The target is a DUF3958 family protein from Carnobacterium gallinarum.

Target sequence: MTKQTFEEVNYRLRNALEQQEESERMYQKYEQKSEEAHSIFSEVVQGFHEDQAIWQHGEMYQRTESLLEEAVTTQQRFWQKSEDSQEELAQEKQSLVQKVVQLEWERQQLVVKEKLHGD

Starting binder sequence: MSRREFLRRLRRFEEILDEAFRGFSGGDIRQAFFELVRNVEEADSPEEQLAFLEEFVARFRAARRRR

Modelled complex:
């Protein structure tokens, strides 16, 4: 069983905190850009809805409805992939949070041990 | 969904954009839109996806400003 020194725990903690900060920035940046892209997709879909309102029935209505379905399907595929990726980034964030909490607990145990033993 | 069906839908979506946004830098937006979808689906990591997302948003905003 390998004992950690206070210096070793502090080094690991500093590195874990840096990784945690980087993962948080990546998650926020990805979420923001995904939301911006989704807004653009929504604008496109709204345009098809407005076109459909102009062509209330007939051949152009059927064509417009088919085009709208394709646009919505593509948007749904984008959302699914984006959500999967955000979940991956969120899991990475959570793992680093747990790592930081564990290292903080280990550091506190070294402090308590020093006080109890007077070393 | 089969690869053949996916490619057919992607090609169809390109037609939708051209028709819906005729007169709005349609070529730039259509190309960027389908490129984003394909690139995001083919990307190996969220980091690669982010780069594509950033490019798409920047191109769309530039195209919209020219309208």
């Amino acid at each position: 069983m390998t004992k950690q020194t206070f210096e070793e725990v502090n080094y690991r903690l500093r590195n874990a905190l840096e990784q945690q900060e980087e993962s948080e920035r990546m998650y926020q940046k990805y979420e923001q850009k995904s939301e911006e892209a989704h807004s653009i997709f929504s604008e496109v879909v709204q345009g098809f809805h407005e076109d459909q309102a102009i062509w209330q029935h007939g051949e152009m209505y059927q064509r417009t409805e088919s085009l709208l379905e394709e646009a919505v399907t593509t948007q749904q595929r984008f959302w699914q992939k984006s959500e999967d990726s955000q979940e991956e980034l969120a899991q990475e964030k959570q793992s680093l949070v747990q790592k930081v909490v564990q290292l903080e607990w280990e550091r506190q145990q070294l402090v308590v041990k020093e006080k109890l033993h007077g070393d | 969904m089969s690869r053949r069906e996916f490619l057919r839908r992607l090609r169809r979506f390109e037609e939708i954009l051209d028709e819906a946004f005729r007169g709005f830098s349609g070529g730039d937006i259509r190309q960027a839109f389908f490129e984003l979808v394909r690139n995001v689906e083919e990307a190996d990591s969220p980091e690669e996806q982010l780069a594509f997302l950033e490019e798409f948003v920047a191109r769309f905003r530039a195209a919209r400003r020219r309208r």

All structures and effects described here come from computation, and none is an experimental measurement.

The first design carries E41W in the binder's second helix and scores about level with the start. E41 forms a salt bridge with target R77, whereas tryptophan lies against target K81. The binder also resettles, losing contacts that include its F21 with target V44. The new packing may roughly offset these losses, and the starting sequence remains the current lead.

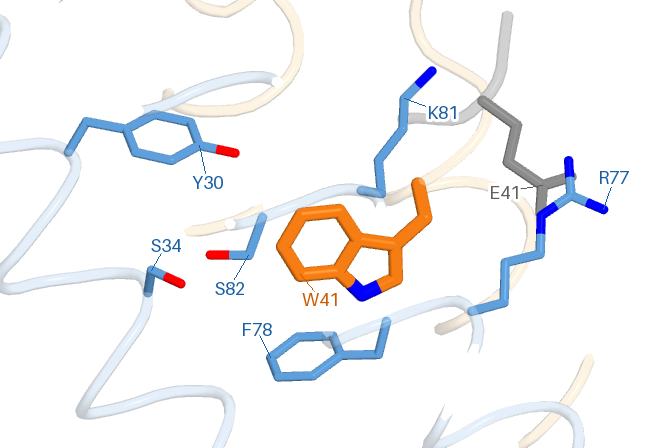
E41W near target R77, F78 and K81, with the old side chain in gray, the new one in orange and target residues in blue. These views use one predicted model apiece and draw its polar contacts as dashes; the text goes by what most predictions agree on, which may be fewer bonds.

E19R, in the first helix, is predicted to be advantageous and is carried forward. Neither glutamate nor arginine makes a lasting contact with the target here, so the interface offers no direct explanation.

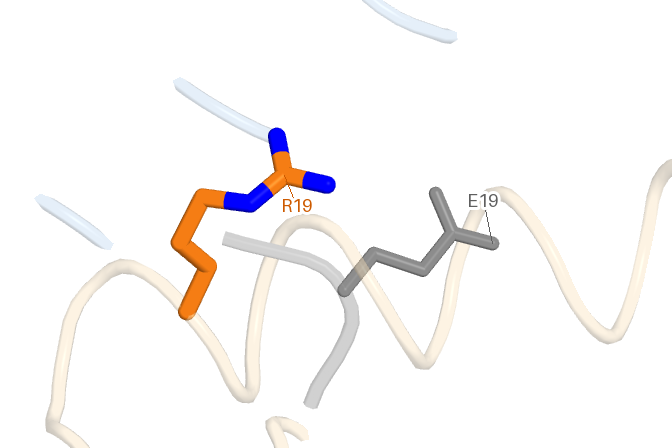
E19R, with the old binder overlaid on the new pose and no target residue near enough to draw.

With L53I in the third helix, the modelled interface improves, and this design becomes the current lead. Leucine touches target Y30, S34 and F78. Isoleucine keeps these and adds K33, while binder L10 gains target W55. Leucine also reaches K33 in other models, so the benefit may lie in how the β-branched side chain fits this partly aromatic site.

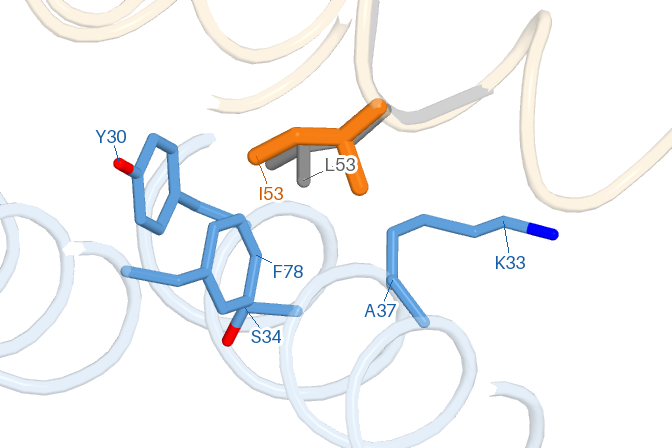
L53I among target Y30, K33, S34 and F78.

The next design combines L10F, I16M and L50A and scores far below the current lead. No reliable complex is predicted, so there are no new contacts to inspect. In the lead, L10 touches target W55, I16 touches target E50, and L50 nestles among target M26, K29, Y30 and K33. Alanine could leave a gap in that last site, though the three substitutions cannot be separated.

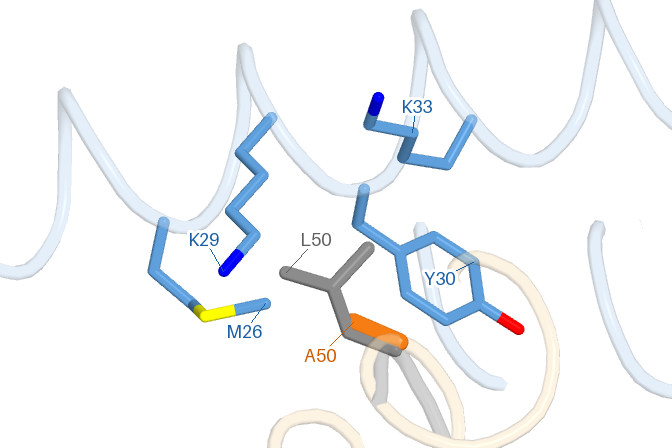
L50A with target M26, K29, Y30 and K33.

V40I together with E47D is predicted to bind worse. Isoleucine keeps valine's contact with target K81 and adds F78. Aspartate still touches target M26 and avoids glutamate's proximity to the like-charged target E92. Both look reasonable locally, but binder R30 loses target F41, and binder F33 loses target Q75 and F78, which may outweigh the gains.

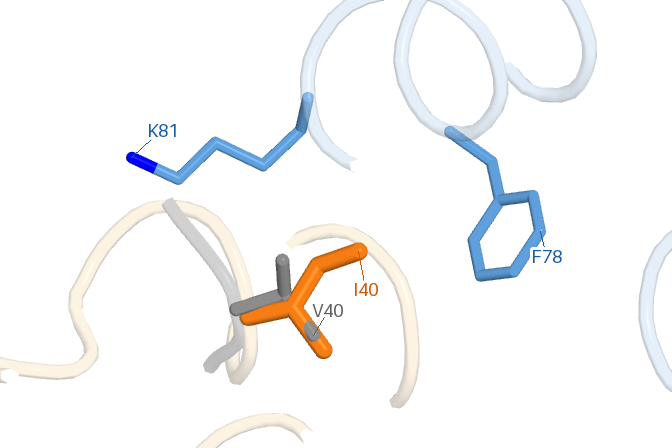
V40I beside target F78 and K81.

Combining R19E, Q49E and I53L is predicted to be damaging. Like glutamine, E49 hydrogen bonds to target Y30 and S85, and it adds a salt bridge to target K81. Position 19 stays out of contact and position 53 keeps its partners, but binder R30 loses target F41 and E70. Since this design also undoes both earlier gains, Q49E cannot be singled out for blame.

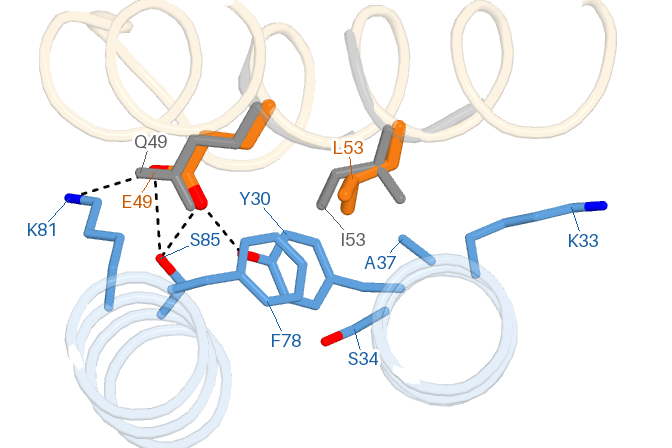
I53L and Q49E with target Y30, K33, F78, K81 and S85.

Q49N alone makes the modelled interface deteriorate sharply, leaving no dependable binding arrangement. Q49 rests against target Y30 and hydrogen bonds to both Y30 and S85. Asparagine offers the same amide on a chain one carbon shorter, which suggests that reach matters here.

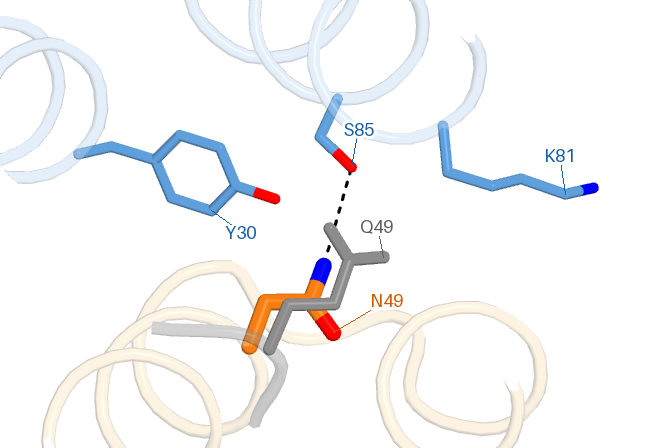
Q49N near target Y30, K81 and S85.

The V37L design scores below the current lead. Leucine meets the same target residues as valine: T74, R77 and F78. Contacts appear elsewhere, including binder L36 with target F41, but binder R30, F33 and F34 lose target F41, F78 and A71, respectively. The extra bulk probably disturbs the seating of the second helix.

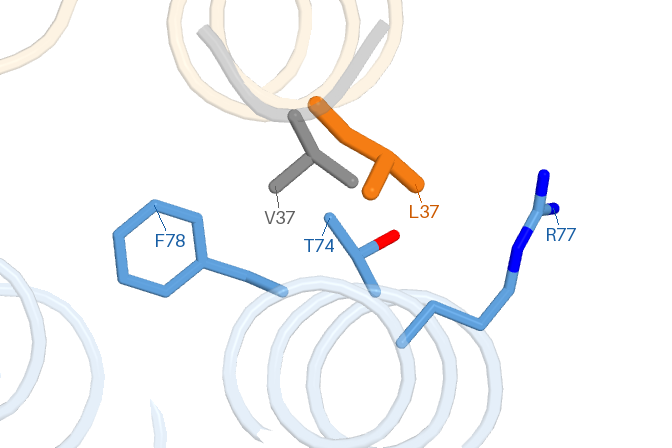
V37L against target T74, R77 and F78.

A design with F13K, V37Y and F60M is predicted to bind worse. Where F13 touches target D51, W55 and M60, lysine keeps only W55. Tyrosine at 37 retains target R77 but loses T74 and F78, and methionine at 60 preserves the contact with target I40. The binder also moves on the target. This fits a preference for a small residue at 37, without isolating it.

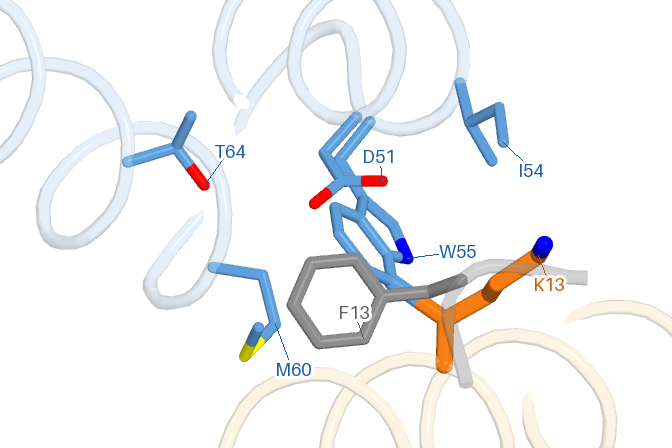
F13K with target D51, W55 and M60.

With F33H, the modelled interface deteriorates. Phenylalanine spans target F41, T74, Q75 and F78, while histidine keeps only F41 and T74. Binder F34 also loses target A71, although the first helix gains some contacts. A polar ring is probably a poor match for this largely hydrophobic patch.

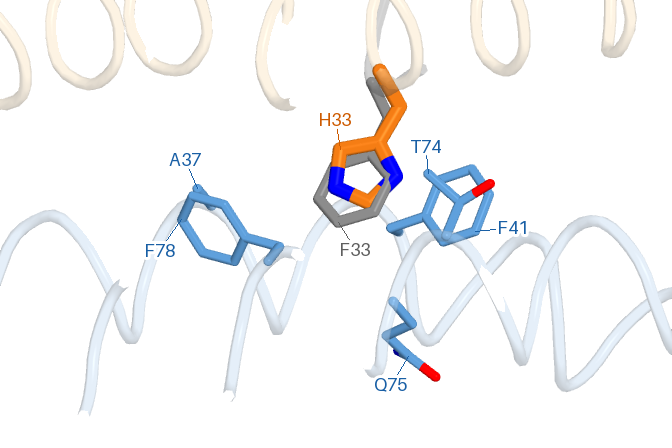
F33H among target F41, T74, Q75 and F78.

F13I plus A20L is predicted to be tolerated, and the current lead stays. Isoleucine gives up the contacts with target D51, W55 and M60 and only grazes G47. Leucine brushes target E43, where alanine has no regular partner, and binder R64 loses its salt bridge to E43. The unchanged standing suggests that the packing of F13 contributes little.

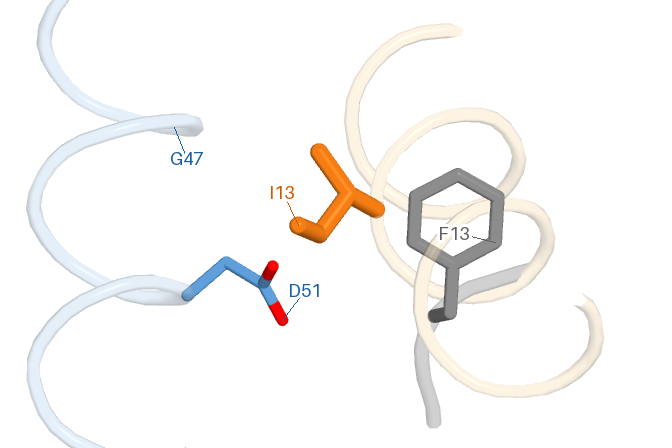
F13I near target G47 and D51, with the old binder overlaid on the new pose.

D18S and R30L together score above the current lead, and both are kept. Position 18 has no persistent target contact either way. R30 lies against target F41 and F48 and forms a salt bridge with E70. Leucine gives up that bridge but contacts target F41, V44, F48 and L67, and binder F13 gains F48 too. A nonpolar side chain in this greasy patch is the likelier cause, though neither substitution is tried alone.

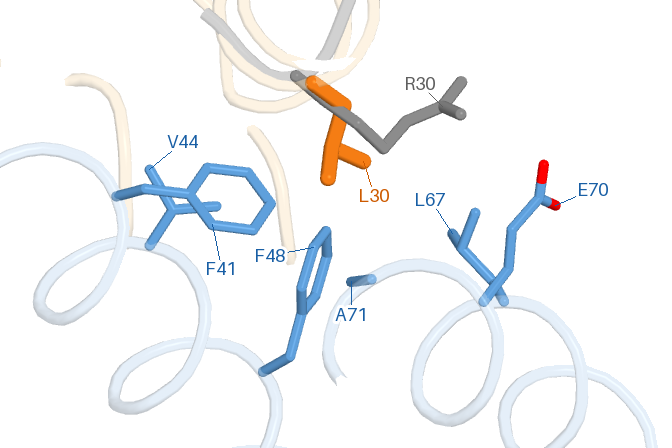
R30L with target F41, V44, F48, L67 and E70.

Pairing F13Y with L30F leaves the predicted binding about the same, so neither is adopted. Tyrosine keeps phenylalanine's contacts with target F48 and D51. F30 retains leucine's partners and adds target A71. As the binder repositions, its V57 gains target I40 and its F21 loses it. Position 30 seems to accept a larger hydrophobe without clear benefit.

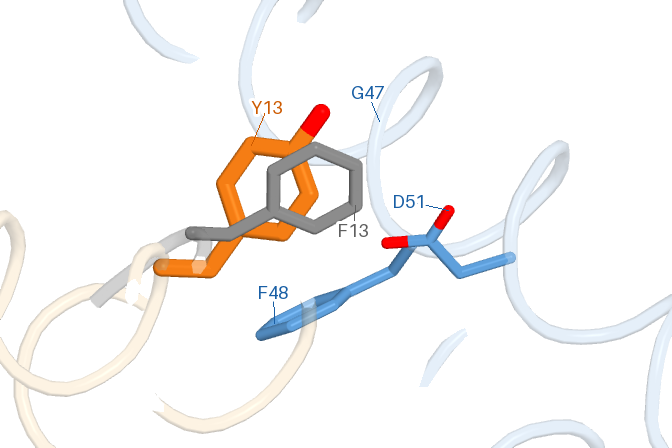
F13Y near target G47, F48 and D51, with the old binder overlaid on the new pose.

V40H with V57K is predicted to be very damaging. Histidine keeps target K81, adds F78 and S82, and hydrogen bonds to Y30. Lysine trades valine's contact with target A37 for I40 and forms a salt bridge with E36, but sits near the positive target K33. Binder F33 meanwhile loses target T74 and Q75. Crowding and charge repulsion could both outweigh the new polar bonds.

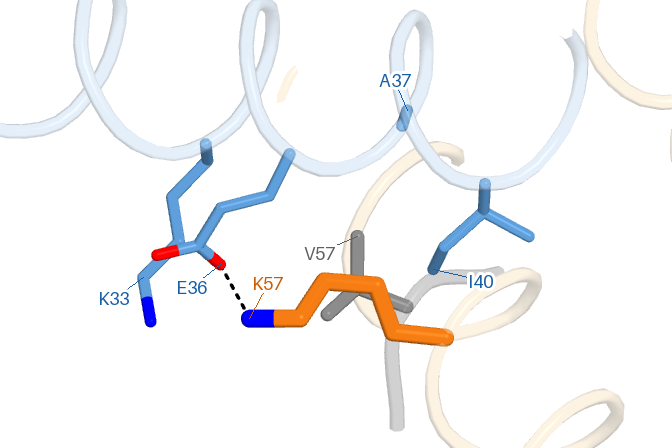
V57K among target K33, E36, A37 and I40.

The design combining F33L, F34Q and E41W is predicted to bind far better and becomes the current lead. L33 keeps target F41 and adds V44, leaving phenylalanine's other partners, T74, Q75 and F78. F34 lies against target E70, A71 and T74, whereas glutamine keeps T74 and hydrogen bonds to E70. W41 replaces the salt bridge to target R77 with a hydrogen bond to its backbone and rests along Q80 and K81.

The binder settles into a new position, with its L30 now against target L67, E70 and A71, its L36 against target F41, and some first-helix contacts gone. E41W alone is neutral in the starting sequence, so the gain may come from the other substitutions or from their fit together.

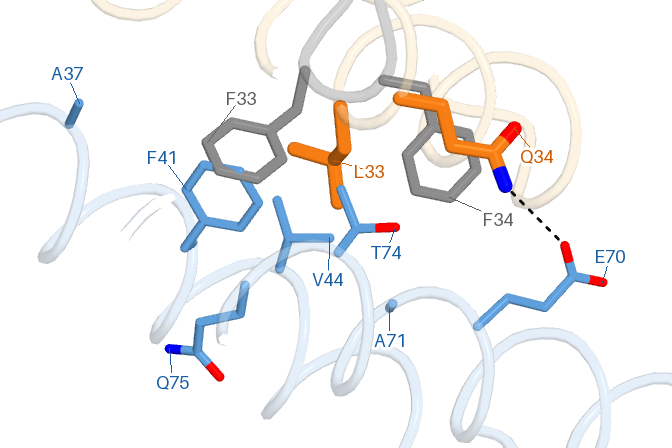
F33L and F34Q with target F41, V44, E70, A71 and T74.

L30H scores far below the current lead. Histidine hydrogen bonds to target E70 but loses leucine's contacts with L67 and A71. That bond and new first-helix contacts apparently cannot replace the nonpolar packing, and L30 stays.

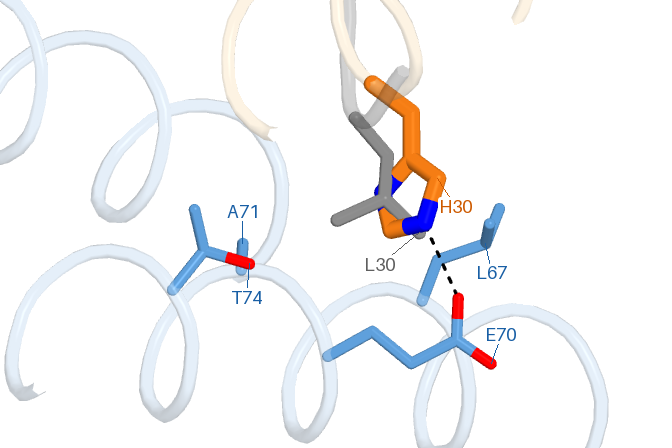
L30H near target L67, E70 and A71.

The best design overall carries D18S, E19R, R30L, F33L, F34Q, E41W and L53I. It scores far above the start and has a confidently predicted interface.

Final binder sequence: MSRREFLRRLRRFEEILSRAFRGFSGGDILQALQELVRNVWEADSPEEQLAFIEEFVARFRAARRRR

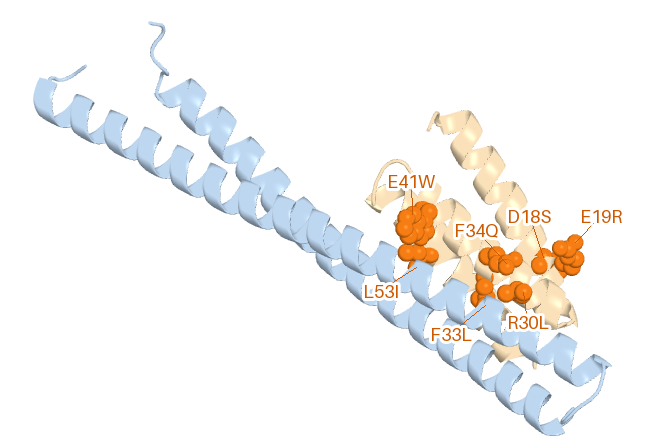
The final complex, with the target in pale blue, the binder in pale orange and side chains that differ from the start as orange spheres.

Against this target, the predictions favor an interface carried by the binder's second and third helices. In the second, they favor a hydrophobe at 30 against target L67 and A71, a nonpolar residue at 33 against F41 and V44, and compact valines at 37 and 40 facing T74, R77, F78 and K81. L33, Q34 and W41 are supported as a set, with the latter two hydrogen bonding to target E70 and the R77 backbone.

In the third helix, they favor a glutamine-length side chain at 49 to reach target Y30 and S85, and isoleucine at 53 against Y30 and F78. The best model also keeps L50 beside target M26 and Y30, and F56, V57 and F60 around target I40. Binder E54, R61 and R64 form salt bridges with target K29, E36 and E43, though their individual worth is untested.

The predictions argue against histidine at 30 or 33, asparagine at 49 and extra bulk at 37. With less certainty, because they appear only in combinations, they also disfavor larger residues at 40, alanine at 50 and lysine at 57. An added hydrogen bond or salt bridge is not predicted to rescue a design that gives up nonpolar packing along the second helix.